# Substitutions in a minibinder against glutathione S-transferase

The target was glutathione S-transferase from *Paraburkholderia caballeronis*.

Target sequence: MEQRRRDPREQRRAGFVRQYKVALRLGVLQRHLETHDFLLDRFSVADAYLVTVLNRAPHAGVDLAAWPAVHAYARRMLQRPSVAKAVADELALYRKEAAKRP

Starting binder sequence: MDKEEIEKIAKELEKNAKTPEEIAEAFAKFAIRTEKILKENPDLKEFVFEIAKKIFDKFGDKLNEEQEKRVFEIFDLFKDL

Predicted structure:
């Protein structure tokens, strides 16, 4: 029997460790956001970047509803005019590109 | 080609953003556009975060050193998302 190039169990364990580390970090962020509206003492570019990273959570199999303060924070940041405009503009471009590719 | 596109997006957004809200808009656009690239090229994730870190360093004059370090530790940890 030949050795496999990739062991599915090793990849599965690596994914588990990654998600466990992500969950630990979300826990830290959850505790911070339970008493703060932002990463710092006011809105900053750090919040604008973090919210877009958090938007990737569903793609990574992470449900932010398990961290309610983080989830609420992400929704608040997406409702800010600057972030909302960026999202709307980029969504419009994406739909325009998708319509060109039947 | 995708690395050059990422750098071009970053530079254009840096040059056009002056106010905190303009900078926030620029960062959000950068992140959204690079997310599309990362779906097709996941091996570029660290490169994207390095570029984002450089942009944040440029605007980091608004943070003290401890705040900035804390923020980048969070960014580094979420590279796996």
């Amino acid at each position: 029997m030949e050795q496999r190039r990739r062991d599915p169990r090793e990849q599965r364990r690596a994914g588990f460790v990654r998600q466990y580390k992500v969950a630990l970090r979300l826990g830290v962020l959850q505790r911070h956001l339970e008493t703060h509206d932002f990463l710092l003492d006011r809105f900053s570019v750090a919040d604008a970047y973090l919210v877009t990273v958090l938007n990737r959570a569903p793609h990574a199999g992470v449900d932010l509803a398990a961290w309610p303060a983080v989830h609420a924070y992400a929704r608040r940041m997406l409702q800010r005019p600057s972030v909302a405009k960026a999202v709307a503009d980029e969504l419009a471009l994406y739909r325009k590109e998708a319509a060109k590719r039947p | 080609m995708d690395k050059e596109e990422i750098e071009k997006i970053a530079k254009e957004l840096e040059k056009n953003a002056k106010t905190p809200e303009e900078i926030a808009e620029a960062f959000a656009k950068f992140a959204i556009r690079t997310e599309k690239i990362l779906k097709e090229n996941p091996d570029l994730k660290e490169f994207v975060f390095e570029i984002a870190k450089k942009i944040f360093d440029k605007f980091g004059d608004k943070l003290n050193e401890e705040q900035e370090k804390r923020v980048f530790e969070i960014f580094d940890l979420f590279k796996d998302l």

All structures and effects reported here were computed rather than measured, and are plausible but unconfirmed predictions.

## Helix 2 and the hydrophobic contacts of helices 3 and 4

Round 1 made the substitution Lys29→Glu in binder helix 2, where the lysine had lain against target Ala86 and Glu90 and formed a salt bridge with Asp89. Predicted affinity decreased sharply, and the starting design remained the baseline. The variant could not be placed reliably on the target. Putting a carboxylate beside two acidic residues probably cost more than was gained by relieving repulsion from nearby target Lys85.

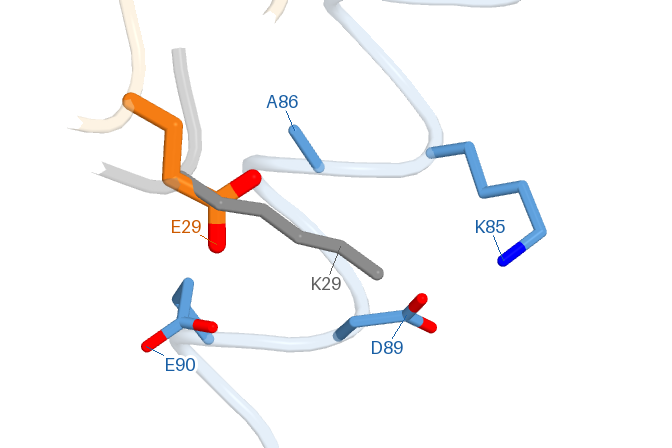
Lys29→Glu is laid onto the earlier pose, with the old side chain in gray, the new one in orange, and target Lys85, Ala86, Asp89 and Glu90 in blue. Each close-up shows one of several predicted models, with close polar atoms joined by dashes; the discussion ignores those that don't recur across predictions.

Round 2 combined Ala52→Thr in helix 3 with Phe78→Trp in helix 4, replacing residues that touched target Tyr49 and Val53, respectively. The pair decreased predicted affinity and was dropped. No dependable binding geometry emerged, though either larger side chain may have crowded its site.

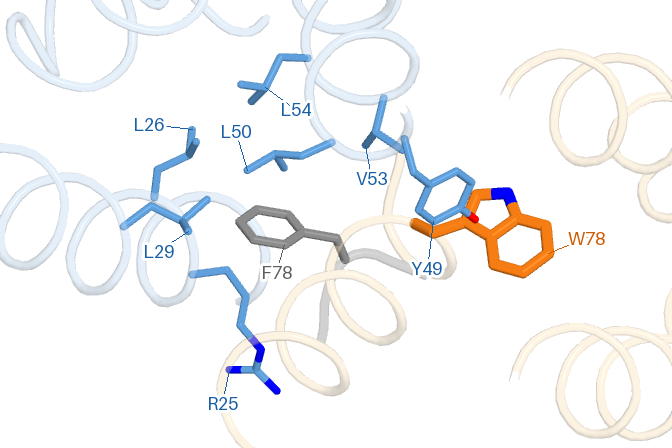
Phe78→Trp is shown with target residues including Tyr49, Leu50 and Val53.

In round 3, Ala24→Val and Leu77→Lys altered an alanine resting on target Phe43 and a leucine lying against target Arg25. A large decrease in predicted affinity followed, and neither was kept. The binder's placement became uncertain. Valine may have fitted poorly against the aromatic ring, or lysine may have been repelled by the arginine.

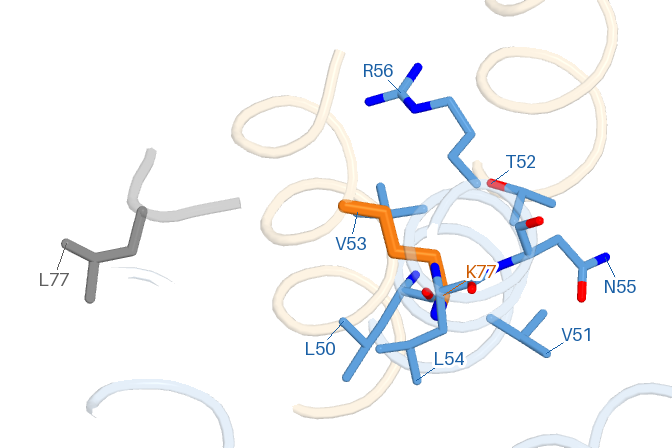
Leu77→Lys is overlaid on the earlier pose, with target residues Leu50 through Arg56.

Round 4 introduced Ile23→Val, Ala24→Trp, Phe56→Trp and Leu81→Phe. On the target, the isoleucine had contacted Val45, the alanine Phe43, the phenylalanine Val45 and Ala46, and the leucine Val22 and Val53. Predicted affinity decreased, so the baseline stood. Added aromatic bulk was a possible cause, but there was no reliable complex in which to check it.

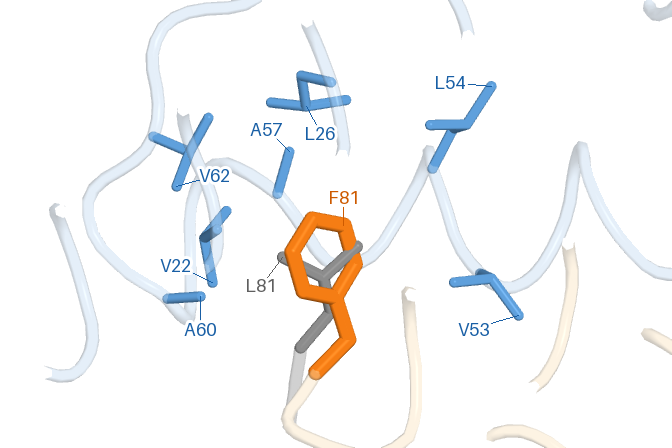
Leu81→Phe appears with target residues including Val22, Leu26, Val53 and Ala57.

## Helices 2 and 4 along the central target helix

Round 5 comprised Lys15→Glu, Ala31→Gly, Glu35→Lys and Asp80→Met. Binder Lys15, in helix 1, had no persistent target contact, Ala31 touched target Thr52, Glu35 touched target Arg56, and Asp80 grazed target Arg18 and Val22. Predicted affinity was essentially unchanged, and the set was not adopted. The methionine settled against target Lys21 and Val22, while binder Ala28 and Ile32 gained contacts with target Ala48 and Thr52, respectively. The new Gly31 and Lys35 made only glancing contact, so gains and losses may have cancelled.

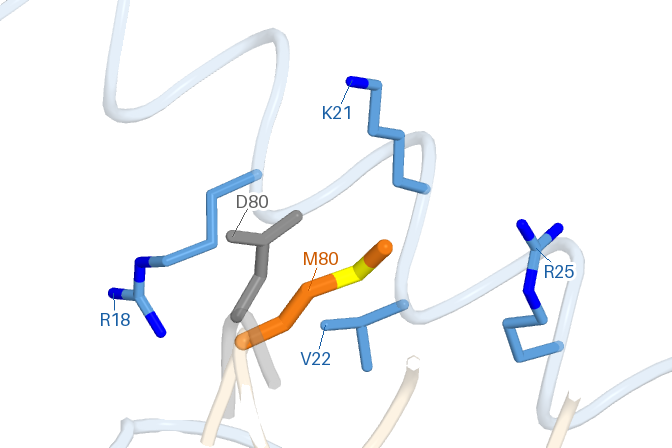
Asp80→Met is shown beside target Arg18, Lys21, Val22 and Arg25.

Round 6 paired Ala24→Arg, at the contact with target Phe43, with Ala28→Glu, where the alanine just reached target Thr52 and Ala86. Predicted affinity decreased steeply, and both were discarded. The model found no convincing arrangement, plausibly because long, charged side chains are costly to bury against a largely nonpolar surface.

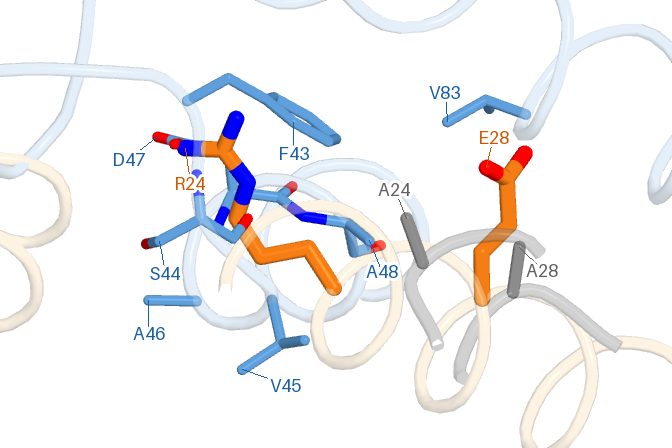
Ala28→Glu and Ala24→Arg are laid onto the earlier pose, with target Phe43 through Ala48 and Val83.

Round 7 made the substitutions Phe27→Ile, Arg70→Ile, Ile74→Val and Asp80→Met. The phenylalanine had contacted target Val45 and Tyr49, and the isoleucine target Leu39 and Leu50. The arginine had no lasting partner, and the aspartate only brushed target Arg18 and Val22. Together they increased predicted affinity, and the variant became the baseline.

Binder Ile70 now lay against target His32 and Leu39, and binder Met80 against target Lys21 and Arg25. The new Ile27 kept both of its predecessor's partners and Val74 kept target Leu50, while binder Leu77 lost its contact with target Arg25. Broader nonpolar packing along helix 4 was a likely contributor, although no single substitution could be credited.

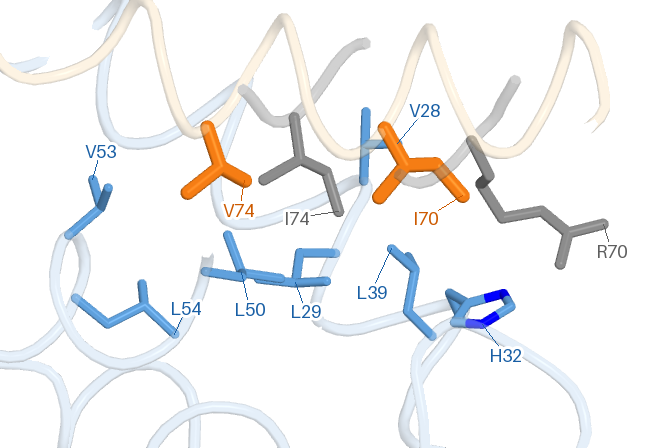
Ile74→Val and Arg70→Ile are shown with the old binder laid onto the new pose, near target residues including His32, Leu39 and Leu50.

Round 8 tested Ala28→Leu alone, at an alanine that made marginal contact with target Ala48, Thr52 and Ala86. Predicted affinity increased, and the leucine was carried forward. It nestled among target Ala48, Val51, Val83 and Ala86, apparently filling a hydrophobic pocket that a methyl group left mostly empty. Such a pocket would also be a poor home for the glutamate of round 6. Elsewhere, binder Glu21 reached target Phe43, binder Ile27 reached target Ala48, and binder Ala52 gained a backbone hydrogen bond with target Tyr49.

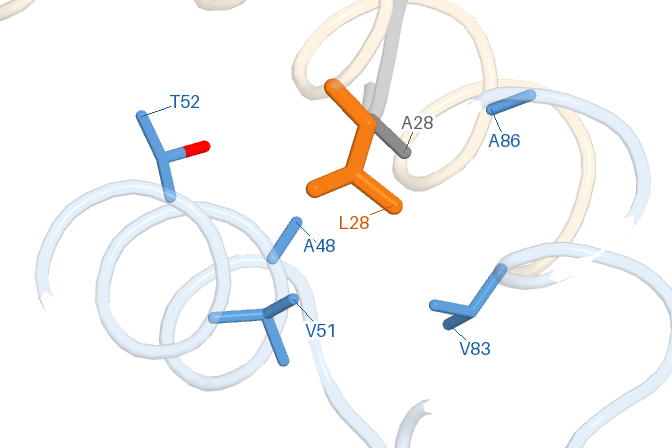
Ala28→Leu is shown among target Ala48, Val51, Thr52, Val83 and Ala86.

In round 9, Glu35→His accompanied Phe72→Leu. The glutamate had only skimmed target Arg56 and His59, and the phenylalanine made no consistent target contact. The result was an increase in predicted affinity, and both entered the baseline. The histidine packed against target Arg56, which also gained a backbone hydrogen bond with binder Phe78. An imidazole ring offers a flat surface to an arginine, which may explain the gain. Binder Leu72 still had no steady partner, but an indirect effect on helix packing could not be excluded.

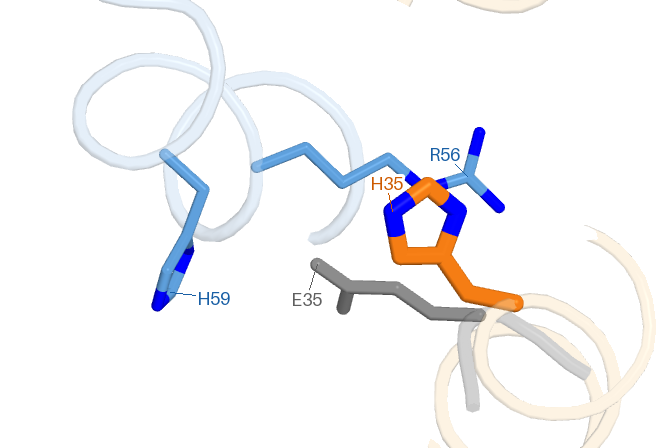
Glu35→His appears beside target Arg56 and His59.

Round 10 introduced Glu25→Tyr and Ala31→Tyr. The glutamate had touched target Ser82 and Ala86 and formed a salt bridge with Lys85, despite lying near Asp89, while the alanine sat on target Thr52. Predicted affinity decreased, and the baseline was retained. Binder Tyr25 lay along target Lys85 and Ala86 and hydrogen-bonded to Asp89, and binder Tyr31 spanned target Thr52 and Arg56. Binder Lys29 gained a salt bridge with target Glu90 but stopped packing against Asp89, and binder Ile27 lost target Val45. The forfeited Lys85 salt bridge and the shifted packing may have outweighed the new contacts.

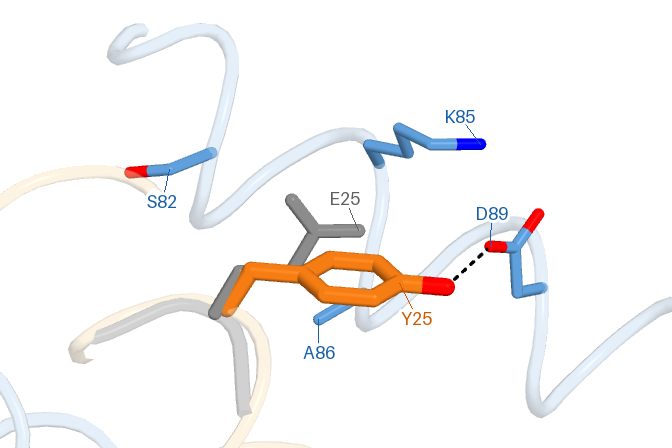
Glu25→Tyr is shown with target Ser82, Lys85, Ala86 and Asp89.

## The charged flanks of the interface

Round 11 made the single substitution Met80→Tyr near the end of helix 4, where methionine lay against target Lys21 and Val22. This decreased predicted affinity, so methionine stayed. Tyrosine kept the same partners, and binder Ala52, Glu73 and Leu81 gained contacts, but binder Phe78 lost its packing against target Thr52 and its backbone hydrogen bond with target Arg56. The rigid ring may have nudged the helix end out of a position that flexible methionine allowed.

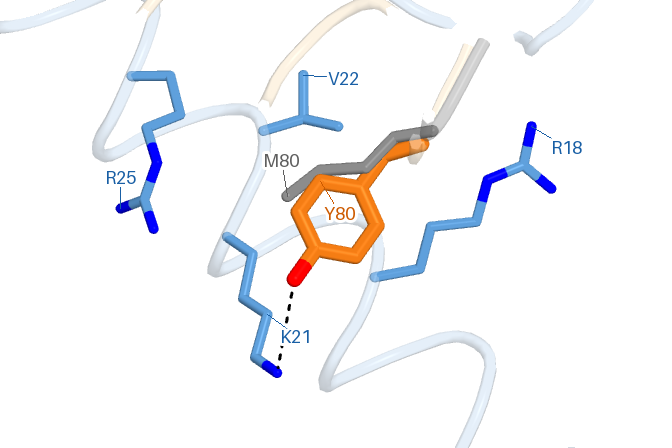
Met80→Tyr is shown beside target Arg18, Lys21, Val22 and Arg25.

Round 12 combined Arg33→Leu, Val74→Ile, Asp76→Pro and Leu77→Phe. The arginine and aspartate had formed salt bridges with target Glu90 and Arg25, respectively. The valine had touched target Leu39, Tyr49 and Leu50, and the leucine target Val22, Arg25 and Val53. Predicted affinity decreased greatly, and none was kept. No trustworthy complex was obtained. Loss of the salt bridges was one likely cause, and proline, which lacks a backbone amide hydrogen, may also have distorted helix 4.

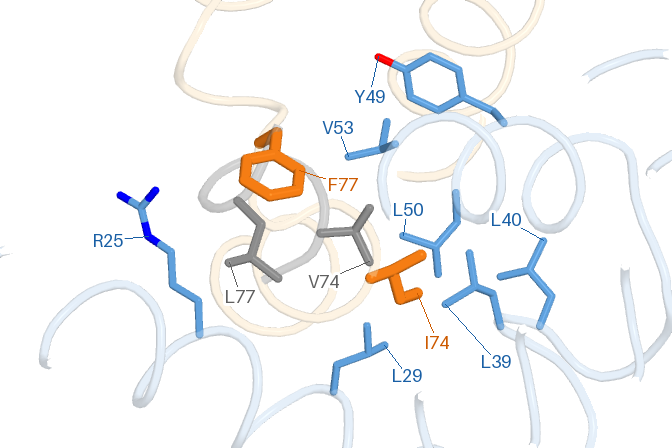
Leu77→Phe and Val74→Ile appear with target residues including Arg25, Leu39, Tyr49, Leu50 and Val53.

Round 13 consisted of Ala24→Gly, Glu25→Asp, Arg33→Gln and Leu63→Phe. The alanine had rested on target Phe43, the glutamate and arginine had paired with target Lys85 and Glu90, and the leucine, in a loop, had touched target Leu40. The decrease in predicted affinity was large, leaving the baseline in place. The binding mode was unresolved. Shorter side chains may have fallen short of their partners, and glycine and aspartate also favor helices less than the residues they replaced.

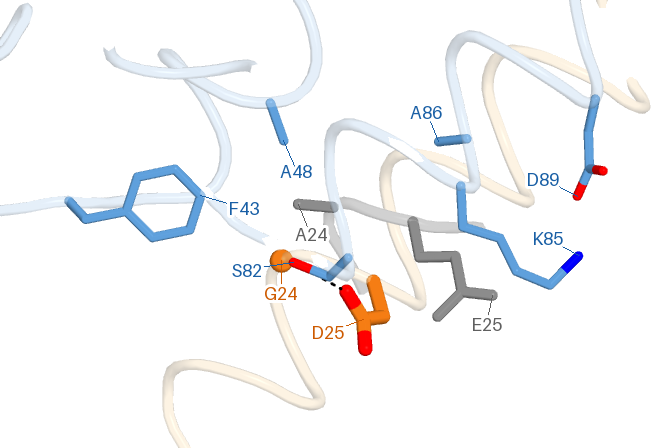
Glu25→Asp and Ala24→Gly are shown with target residues including Phe43, Ser82, Lys85 and Asp89.

In round 14, Arg33→Met and Glu73→Trp replaced the salt-bridge partners of target Glu90 and Arg25. The glutamate had also contacted target Val28. Predicted affinity decreased sharply, and the pair was set aside. The binder had no well-defined position on the target. Every variant lacking binder Arg33 had fared badly, suggesting that its charge mattered, though it was never changed alone.

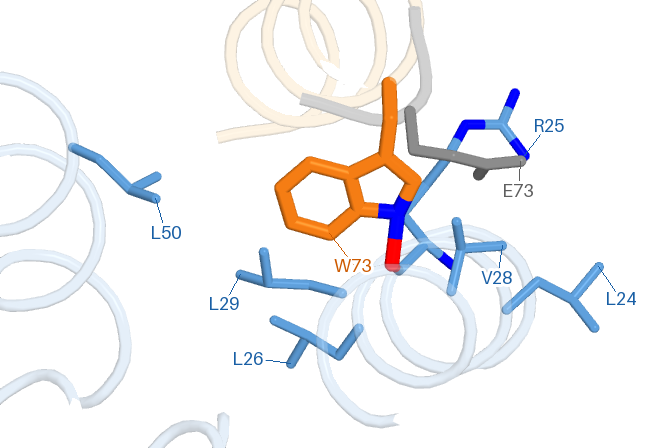
Glu73→Trp appears with target residues including Arg25, Val28 and Leu29.

Round 15 paired Lys36→Arg with Ile70→Leu. The lysine had made only faint contact with target Tyr94 and Glu97, while the isoleucine touched target Leu29, His32 and Leu39. Predicted affinity increased, making this variant the baseline. The arginine lay against target Tyr94 and Glu90, forming both a salt bridge with that glutamate and a hydrogen bond to its backbone. The leucine retained target His32 and Leu39. The guanidinium group's added interactions seemed the likelier explanation, but the two substitutions were not separated.

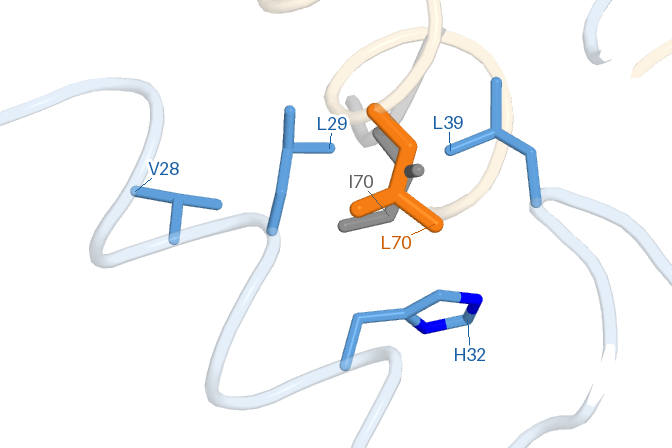
Ile70→Leu is shown with target Val28, Leu29, His32 and Leu39.

Round 16 tested Glu21→Lys near the start of helix 2. The glutamate had touched target Phe43, hydrogen-bonded to Ser82 and formed a salt bridge with Arg80. A steep decrease in predicted affinity resulted, and glutamate was retained. No reliable bound structure emerged, probably because the reversal turned attraction to target Arg80 into repulsion and removed a hydrogen-bond acceptor.

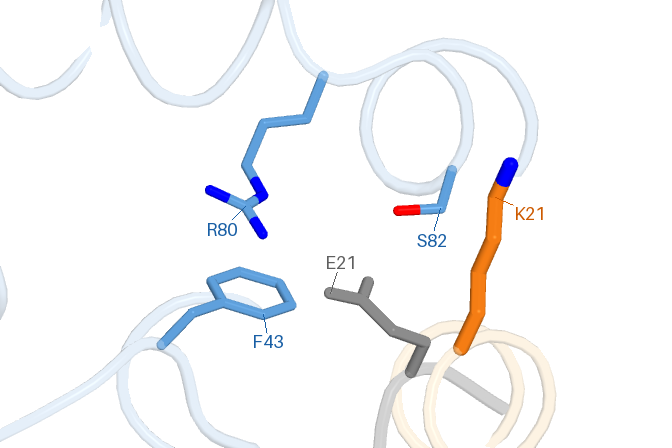
Glu21→Lys appears beside target Phe43, Arg80 and Ser82.

## The interface as a whole

The best design came from round 15 and carried Phe27→Ile, Ala28→Leu, Glu35→His, Lys36→Arg, Arg70→Leu, Phe72→Leu, Ile74→Val and Asp80→Met. Its predicted affinity had increased greatly over the start, and its interface was modelled with confidence.

Final binder sequence: MDKEEIEKIAKELEKNAKTPEEIAEAILKFAIRTHRILKENPDLKEFVFEIAKKIFDKFGDKLNEEQEKLVLEVFDLFKML

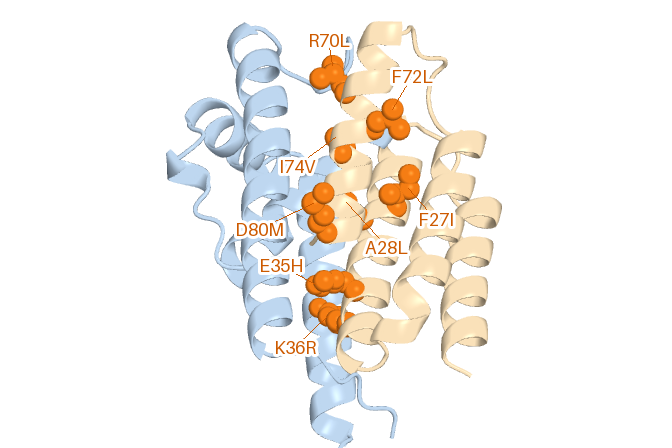
The whole final complex is shown with the target in pale blue, the binder in pale orange, and side chains that differ from the start as orange spheres.

The predictions favored a nonpolar binder face over the target helix running through Val45, Ala48, Tyr49 and Val53, supplied by binder Ile27, Leu28, Phe56, Val74, Leu77 and Phe78. Leucine at position 28 was the only gain shown in isolation. Around this core, the preferred binders had an aliphatic residue at 70 against target His32 and Leu39, histidine at 35 against target Arg56, and methionine rather than tyrosine at 80.

On the flanks, the predictions favored complementary charge. The evidence was clearest for binder Glu21 facing target Arg80 and binder Lys29 facing target Asp89. Grouped substitutions also supported binder Arg33 and Arg36 at target Glu90, binder Glu25 at target Lys85, and binder Glu73 and Asp76 at target Arg25.

The changes most clearly disfavored were charge reversals at binder positions 21 and 29. With less certainty, because they came in combinations, the predictions also argued against removing the other salt bridges tested, replacing Ala24, placing charge at 28 or 77, enlarging the core aromatics at 56 and 78, and putting proline in helix 4.